# Substitutions in a minibinder against a TfoX/Sxy family protein

The target was a TfoX/Sxy family protein, or possibly one domain of it, from a Rhodocyclaceae bacterium.

Target sequence: MSAPAPNTGPLEHLPNLGPKSAAWLAQVGIRDTATLRALGVEEALRRLLAAGMNPSLNLAYALHAGLDGRHWQSLGPEERSGLILLMDGLRAARRDAAADRAD

Starting binder sequence: MSKEEIKKKIKELFEELKKLLEAYGLDAEPIKFMMKLFANSKVIKYVVTFLRNLAERRKYPEEIKKIIEEIIKLLEELAKEEEEEEESQ

The two are predicted to dock like this:
Amino acid sequence: MSAPAPNTGPLEHLPNLGPKSAAWLAQVGIRDTATLRALGVEEALRRLLAAGMNPSLNLAYALHAGLDGRHWQSLGPEERSGLILLMDGLRAARRDAAADRAD
Amino acid sequence: MSKEEIKKKIKELFEELKKLLEAYGLDAEPIKFMMKLFANSKVIKYVVTFLRNLAERRKYPEEIKKIIEEIIKLLEELAKEEEEEEESQ
């Protein structure tokens, strides 16, 4: 008996995601758990930033923990620090991409 | 290289990068952060993503970019070894 496969259920069924976050992800083409899992946290956040949205650090925690089947409150300090690093880097990359397009 | 040798080399390169950033008057705080995090298999990919963004920045001197690229190569090798160990379990 294997662990339950990732399902195609609504994002709202992940332990940490509510309807507002699910709606933001849907706007960038991420409408179910299978899609989110295939793209990963980095790409989901990159799409939100590229679309002009301002995803919070709490959303990053929720995506990371949710794909691992955990509540975001269970994240250890290294996981939280890694997600802070990820968000800082993605925001810098969005600024650089905007600068390249203006050139 | 063994995982421990890879980790040791990554630490050495992070120290060199930190010193270079400081010599250029650039913010080295993310390096200190990454030195604490890179060996954690749940976050190593976030460290790689951050470093790729740094390597793509137009304003960094080439010597900084080269060290970042070498660190990325070693991190990817470390992550691949962690993946292969999991699959063989």

All structures and binding effects described here were computed, and none was measured experimentally.

## 1. p.Lys45Ser, p.Phe50Ile and p.Arg58Leu

In the binder's third helix, Lys45 rested against target Glu42, and Phe50 covered target Leu85 and Gly89. Loop residue Arg58 had no steady partner.

The mutant ranked far below the starting sequence, which remained the working design. No reliable binding mode emerged. Glycine leaves room for a flat ring to approach a helix, a space that branched isoleucine may have filled poorly, although the other substitutions could share the blame.

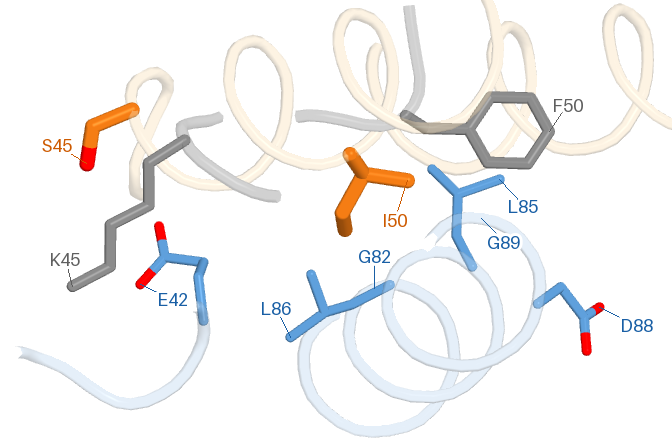
p.Phe50Ile and p.Lys45Ser, overlaid on the earlier pose near target Glu42, Leu85 and Gly89, with old side chains gray, new ones orange and target residues blue. Dashes in these pictures mark polar contacts in a single prediction; only those that persist from model to model count as bonds in the text.

## 2. p.Lys42Met, p.Tyr46Arg and p.Thr49Ile

Binder loop residue Lys42 touched target Glu79, close to the like-charged Arg70. In helix 3, Tyr46 nestled among target Val41, Glu42, His64, Gly82, Leu83 and Leu86 and hydrogen-bonded to His64, while Thr49 met target Leu86.

Predicted affinity decreased sharply, and the binder adopted a different pose. Arg46 now lay on target Leu85 and Gly89 and formed a salt bridge with Asp88. Ile49 touched target Leu85, and Met42 only grazed target Glu42 and Arg46. The largely nonpolar tyrosine site probably suited a charged side chain poorly.

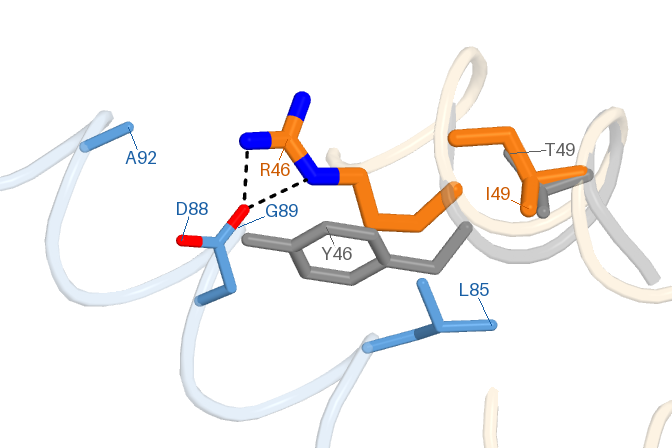
p.Tyr46Arg and p.Thr49Ile near target Leu85, Asp88 and Gly89, with the old binder overlaid on the new pose.

## 3. p.Leu37Val and p.Phe50Met

Leu37, in binder helix 2, leaned on target Glu78 and Ser81, while Phe50 lay over target Leu85 and Gly89.

This pair underperformed badly in silico and gave no dependable complex. Both positions stayed hydrophobic, suggesting that shape mattered too: valine has less reach than leucine, and methionine lacks a rigid face.

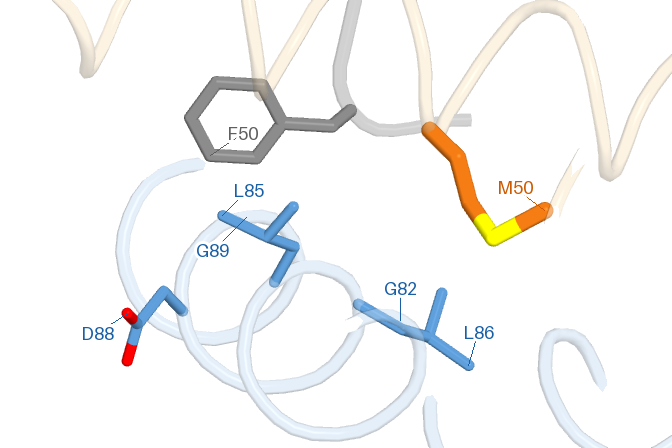
p.Phe50Met beside target Leu85, Leu86 and Gly89.

## 4. p.Leu37Met, p.Lys42Ser and p.Phe50Leu

The binder side chains replaced were Leu37, against target Glu78 and Ser81; Lys42, against target Glu79; and Phe50, against target Leu85 and Gly89.

The substitutions were predicted to be very harmful, and the binder could not be placed with confidence. This again fitted a preference for a ring at position 50, without isolating it.

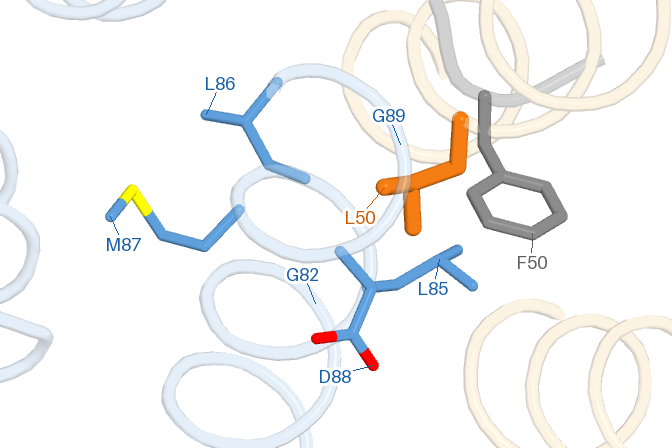
p.Phe50Leu, overlaid on the earlier pose near target Leu85 and Gly89.

## 5. p.Lys36Met, p.Val43Phe and p.Val47Asp

Binder Lys36 in helix 2 brushed target Glu78, and Val47 in helix 3 brushed target Leu85. Loop residue Val43 sat against target Glu79 and Gly82.

The mutant ranked far lower, with no convincing pose. Phenylalanine may have crowded the close approach to target Gly82, and aspartate would have brought a charge beside a nonpolar leucine.

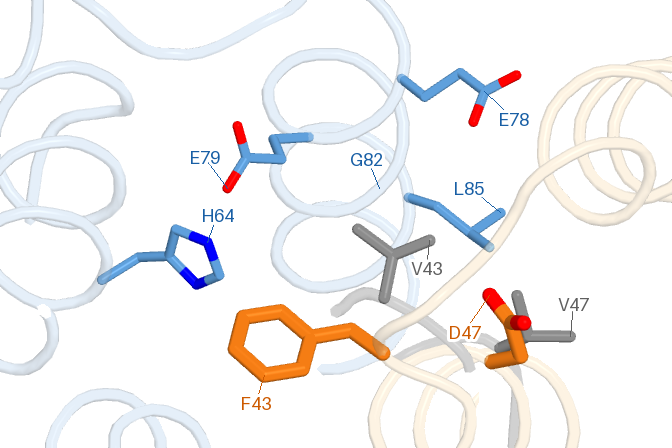
p.Val43Phe and p.Val47Asp, overlaid on the earlier pose near target Glu79, Gly82 and Leu85.

## 6. p.Lys42His and p.Thr49Ser

Binder Lys42 lay on target Glu79 near Arg70, and binder Thr49 touched target Leu86.

These modest changes were expected to reduce affinity greatly, and the interface became uncertain. Any relief of repulsion from target Arg70 was apparently outweighed, perhaps by losing lysine's attraction to nearby acids or threonine's methyl group.

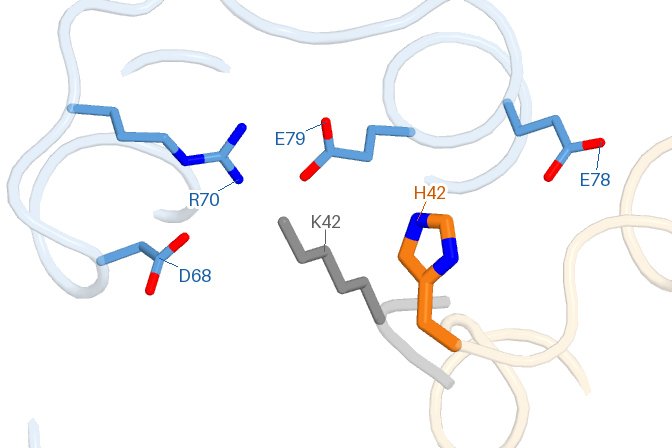
p.Lys42His, overlaid on the earlier pose near target Asp68, Arg70 and Glu79.

## 7. p.Tyr46Gln and p.Arg57Lys

Binder Tyr46 filled the site around target Val41, His64, Leu83 and Leu86. In the loop after helix 3, Arg57 formed a salt bridge with target Asp96.

A large drop in predicted affinity followed, leaving no trustworthy pose. Lysine kept the positive charge, so the missing aromatic ring was the likelier cause. Glutamine can form hydrogen bonds but offers little nonpolar surface.

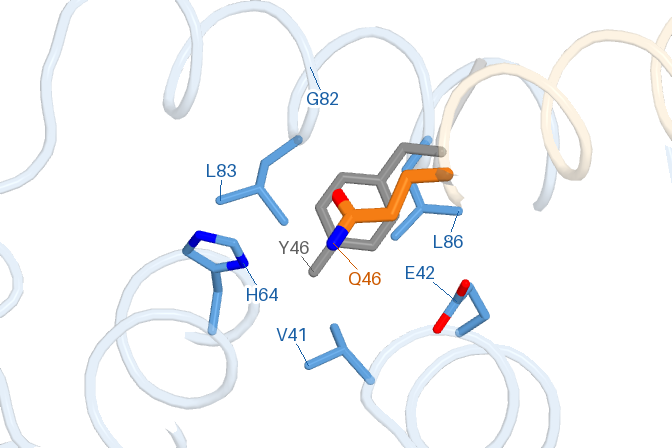
p.Tyr46Gln, overlaid on the earlier pose near target Val41, His64, Leu83 and Leu86.

## 8. p.Met34Ile and p.Val47Leu

Met34 in binder helix 2 rested on target Leu85, which binder Val47 only skimmed.

The mutant substantially underperformed the working design in silico. Ile34 still touched target Leu85, and Leu47 still only skimmed it. Binder Thr49 gained a hydrogen bond to target Glu42, but binder Lys45 and Tyr46 lost their packing there, and Phe50 left target Gly89. The altered shapes may have nudged helix 3 out of place.

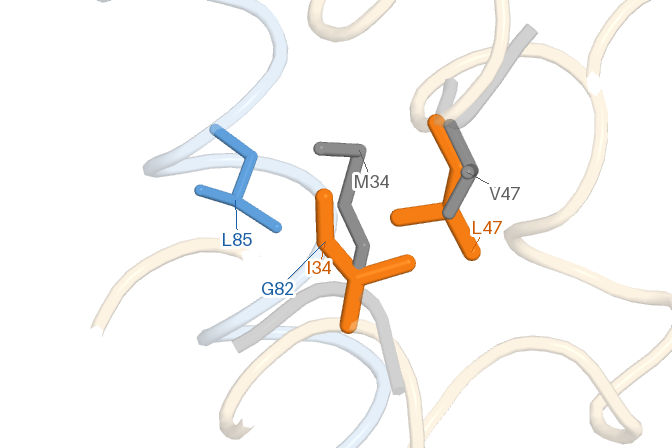
p.Met34Ile and p.Val47Leu beside target Gly82 and Leu85.

## 9. p.Phe33Trp, p.Met34Lys and p.Tyr46Arg

In binder helix 2, Phe33 touched target Ser81 and Leu85, and Met34 also met Leu85. Binder Tyr46 occupied the site beside target His64.

The combination was predicted to be strongly harmful, and no binding mode stood out. Charges at two positions facing nonpolar surface offered a plausible reason, and the larger tryptophan may have added strain.

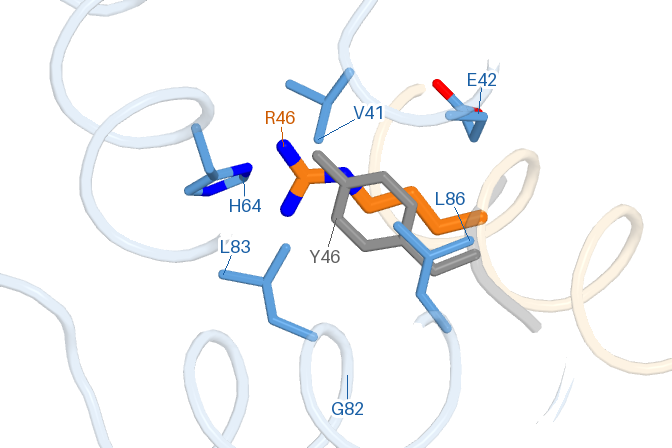
p.Tyr46Arg, overlaid on the earlier pose near target Val41, His64 and Leu86.

## 10. p.Phe33His, p.Leu37Phe and p.Asn40Glu

Binder Phe33 contacted target Ser81 and Leu85, and binder Leu37 contacted target Glu78 and Ser81. Loop residue Asn40 hydrogen-bonded to target Glu78.

The mutant ranked much lower. Phe37 extended its contacts to target Gly82 and Leu85, but His33 had no steady partner, and Glu40 touched target Glu78 without the hydrogen bond. At target Glu42, binder Thr49 gained a hydrogen bond and Lys45 lost contact. Placing acid against acid may have outweighed the extra packing.

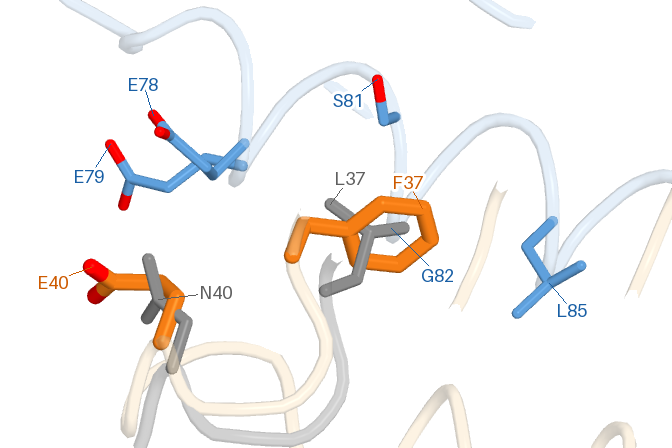
p.Leu37Phe and p.Asn40Glu beside target Glu78, Ser81, Gly82 and Leu85.

## 11. p.Phe50Tyr and p.Glu86Ala

Binder Phe50 covered target Leu85 and Gly89, whereas Glu86, in binder helix 4, made no lasting target contact.

The mutant outperformed the starting sequence in silico and became the working design, carrying both substitutions forward. Tyr50 kept the same partners, Ala86 stayed clear of the target, and binder Arg58 gained a salt bridge to target Asp96. Retaining the ring probably preserved the fit, and removing an acid may have helped against an acidic surface, but neither substitution was tested alone.

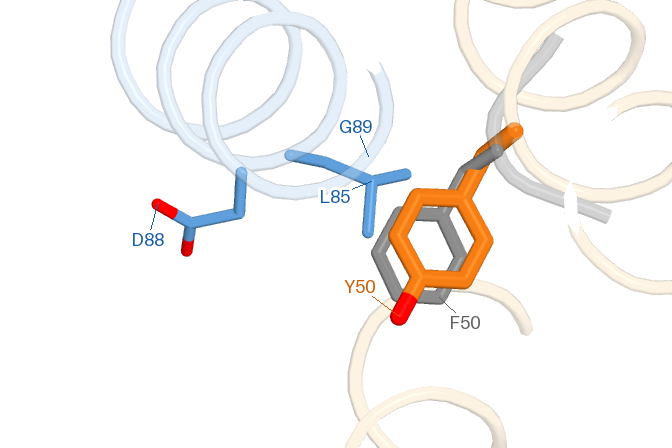
p.Phe50Tyr beside target Leu85, Asp88 and Gly89.

## 12. p.Pro30Lys, p.Tyr50Phe and p.Glu87Ala

Binder Pro30 in helix 2 and Glu87 in helix 4 lacked steady partners. Tyr50 lay on target Leu85 and Gly89.

Predicted affinity was essentially unchanged, so the working design was retained. Phe50 kept the ring's contacts, and Ala87 made none. Lys30 reached target Leu85 and formed a salt bridge with Asp88, while binder Arg58 lost its bridge to target Asp96. These effects may have offset each other, and the tyrosine hydroxyl did not appear essential.

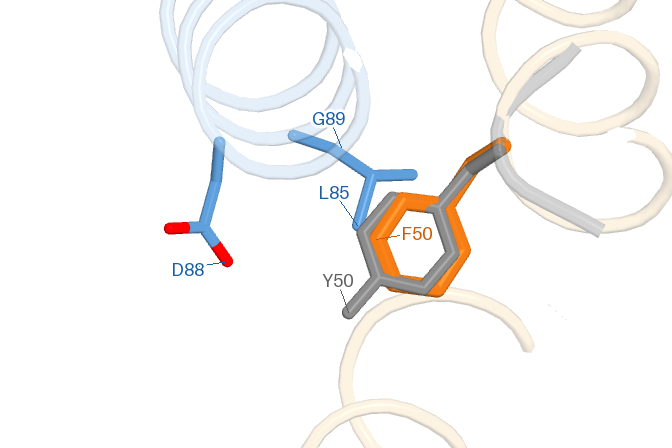
p.Tyr50Phe beside target Leu85, Asp88 and Gly89.

## 13. p.Leu37Ile, p.Thr49Val and p.Arg57Lys

In the working design, Leu37 met target Glu78 and Ser81, and Thr49 met target Glu42 and Leu86. Binder Arg57 stretched along target Ala93, Asp96 and Ala97 and paired with Asp100.

Although conservative, the substitutions were expected to reduce affinity severely. The pose shifted, and none of the new side chains held a steady contact. Binder Lys45 and Tyr46 lost their packing on target Glu42, and Arg58 lost its bridge to target Asp96. Altered branching at position 37 or loss of the hydroxyl at 49 may have unseated the binder.

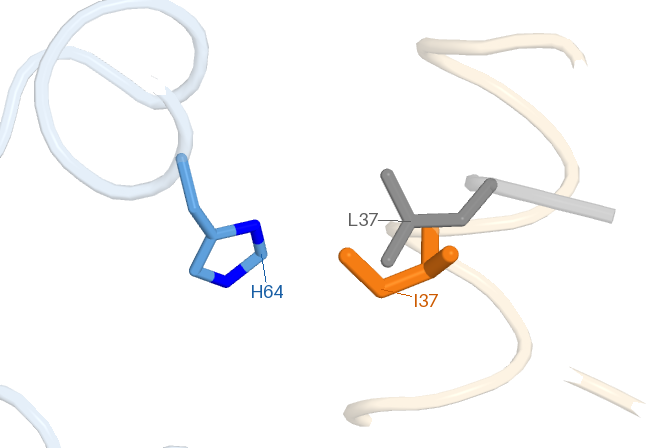
p.Leu37Ile with target His64, the old binder being overlaid on the new pose.

## 14. p.Glu56Ser, p.Arg57Lys and p.Glu62Lys

Binder Glu56 in helix 3 and Glu62 in helix 4 had no stable target contacts. Arg57 ran along target Ala93, Asp96 and Ala97, with a salt bridge to Asp100.

Predicted affinity increased, and all three substitutions entered the working design. Lys57 paired with target Asp96, while Ser56 and Lys62 stayed off the target. Binder Asn53 gained a hydrogen bond to the backbone of target Gly89, although the bridges from binder Lys42 to target Asp68 and from binder Arg58 to target Asp96 disappeared. A more positive binder may have better complemented the acidic surface. Lysine's presence here also suggested that it had not been the main problem in mutants 7 and 13.

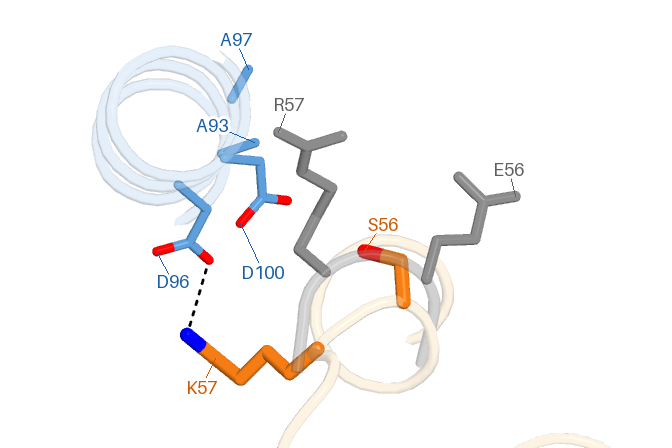
p.Arg57Lys and p.Glu56Ser near target Ala93, Asp96 and Asp100.

## 15. p.Lys36Arg, p.Lys42Asp and p.Lys45Leu

Binder Lys36 grazed target Glu78, Lys42 touched target Glu79 near Arg70, and Lys45 rested on target Glu42.

The mutant ranked far below the working design, which was kept, and it yielded no reliable complex. Aspartate might have complemented target Arg70, but it also faced Asp68 and Glu79. Leucine removed another positive charge beside an acid, so poorer charge matching was a reasonable inference.

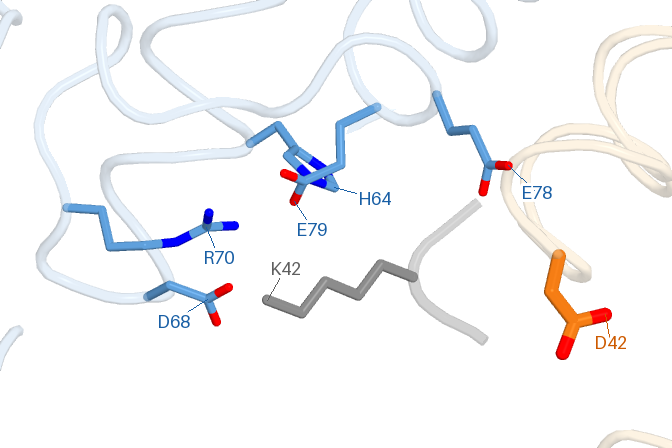
p.Lys42Asp, overlaid on the earlier pose near target Asp68, Arg70 and Glu79.

## 16. p.Leu37Arg, p.Val43Phe and p.Lys45Met

Binder Leu37 lay against target Glu78 and Ser81, Val43 against target Glu79 and Gly82, and Lys45 against target Glu42.

Predicted affinity fell steeply, and the substitutions were discarded. No pose was credible enough to show the cause. Bulkier residues at 37 and 43 may have crowded the target helix, while methionine gave up the charge beside target Glu42.

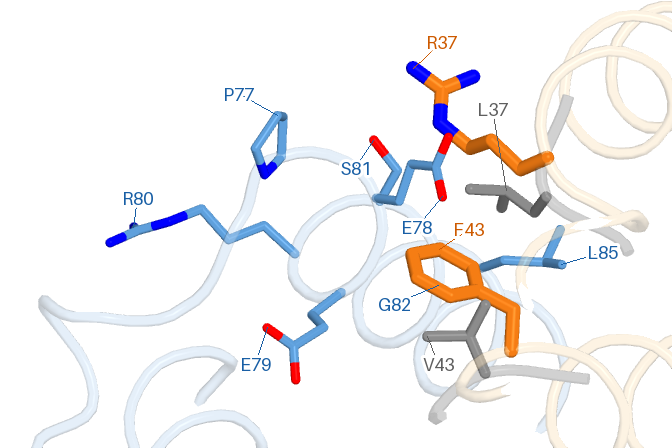
p.Val43Phe and p.Leu37Arg, overlaid on the earlier pose near target Glu78, Glu79, Ser81 and Gly82.

## The resulting design and what the predictions favored

Mutant 14 was the best design overall. It carried p.Phe50Tyr, p.Glu56Ser, p.Arg57Lys, p.Glu62Lys and p.Glu86Ala, outperformed the start in silico and had a confidently modelled interface.

Final binder sequence: MSKEEIKKKIKELFEELKKLLEAYGLDAEPIKFMMKLFANSKVIKYVVTYLRNLASKRKYPKEIKKIIEEIIKLLEELAKEEEEEAESQ

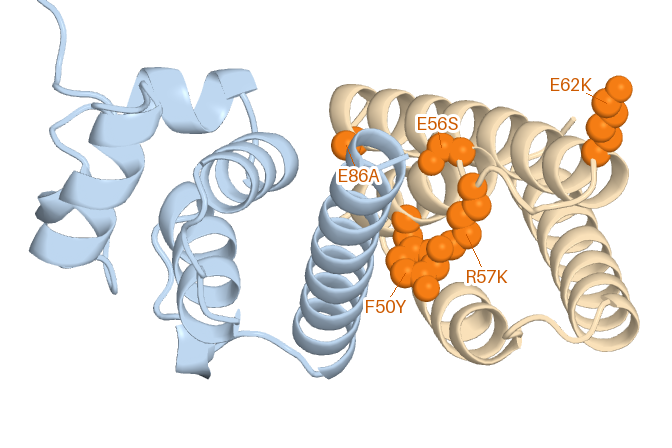
The whole final complex, with the target pale blue, the binder pale orange and side chains that differ from the start shown as orange spheres.

Because substitutions came in groups, preferences at single positions remained inferences. The predictions favored a binder fitted closely along the target helix that runs from Glu78 to Asp100. Binder Tyr46 appeared to be the anchor, with its ring among target Val41, Leu83 and Leu86 and a hydrogen bond to His64. Binder position 50 favored tyrosine or phenylalanine over target Leu85 and Gly89. Around these rings, the binder's Met34, Leu37, compact Val43 and Thr49 supplied packing that seemed sensitive to shape.

At the edges, the predictions favored polar and positive binder side chains. Asn40 hydrogen-bonded to target Glu78, and Asn53 to the backbone of target Gly89. Lys42 and Lys45 lay beside target Glu79 and Glu42, while Lys57 and Arg58 paired with target Asp96 and Asp100. Both improved mutants also shed glutamates outside the interface.

The changes to avoid, by these predictions, were loss of either ring, extra bulk at binder position 43, charges facing target Leu85, acids at binder positions 40 and 42, and even similar-looking replacements for binder Leu37 and Thr49.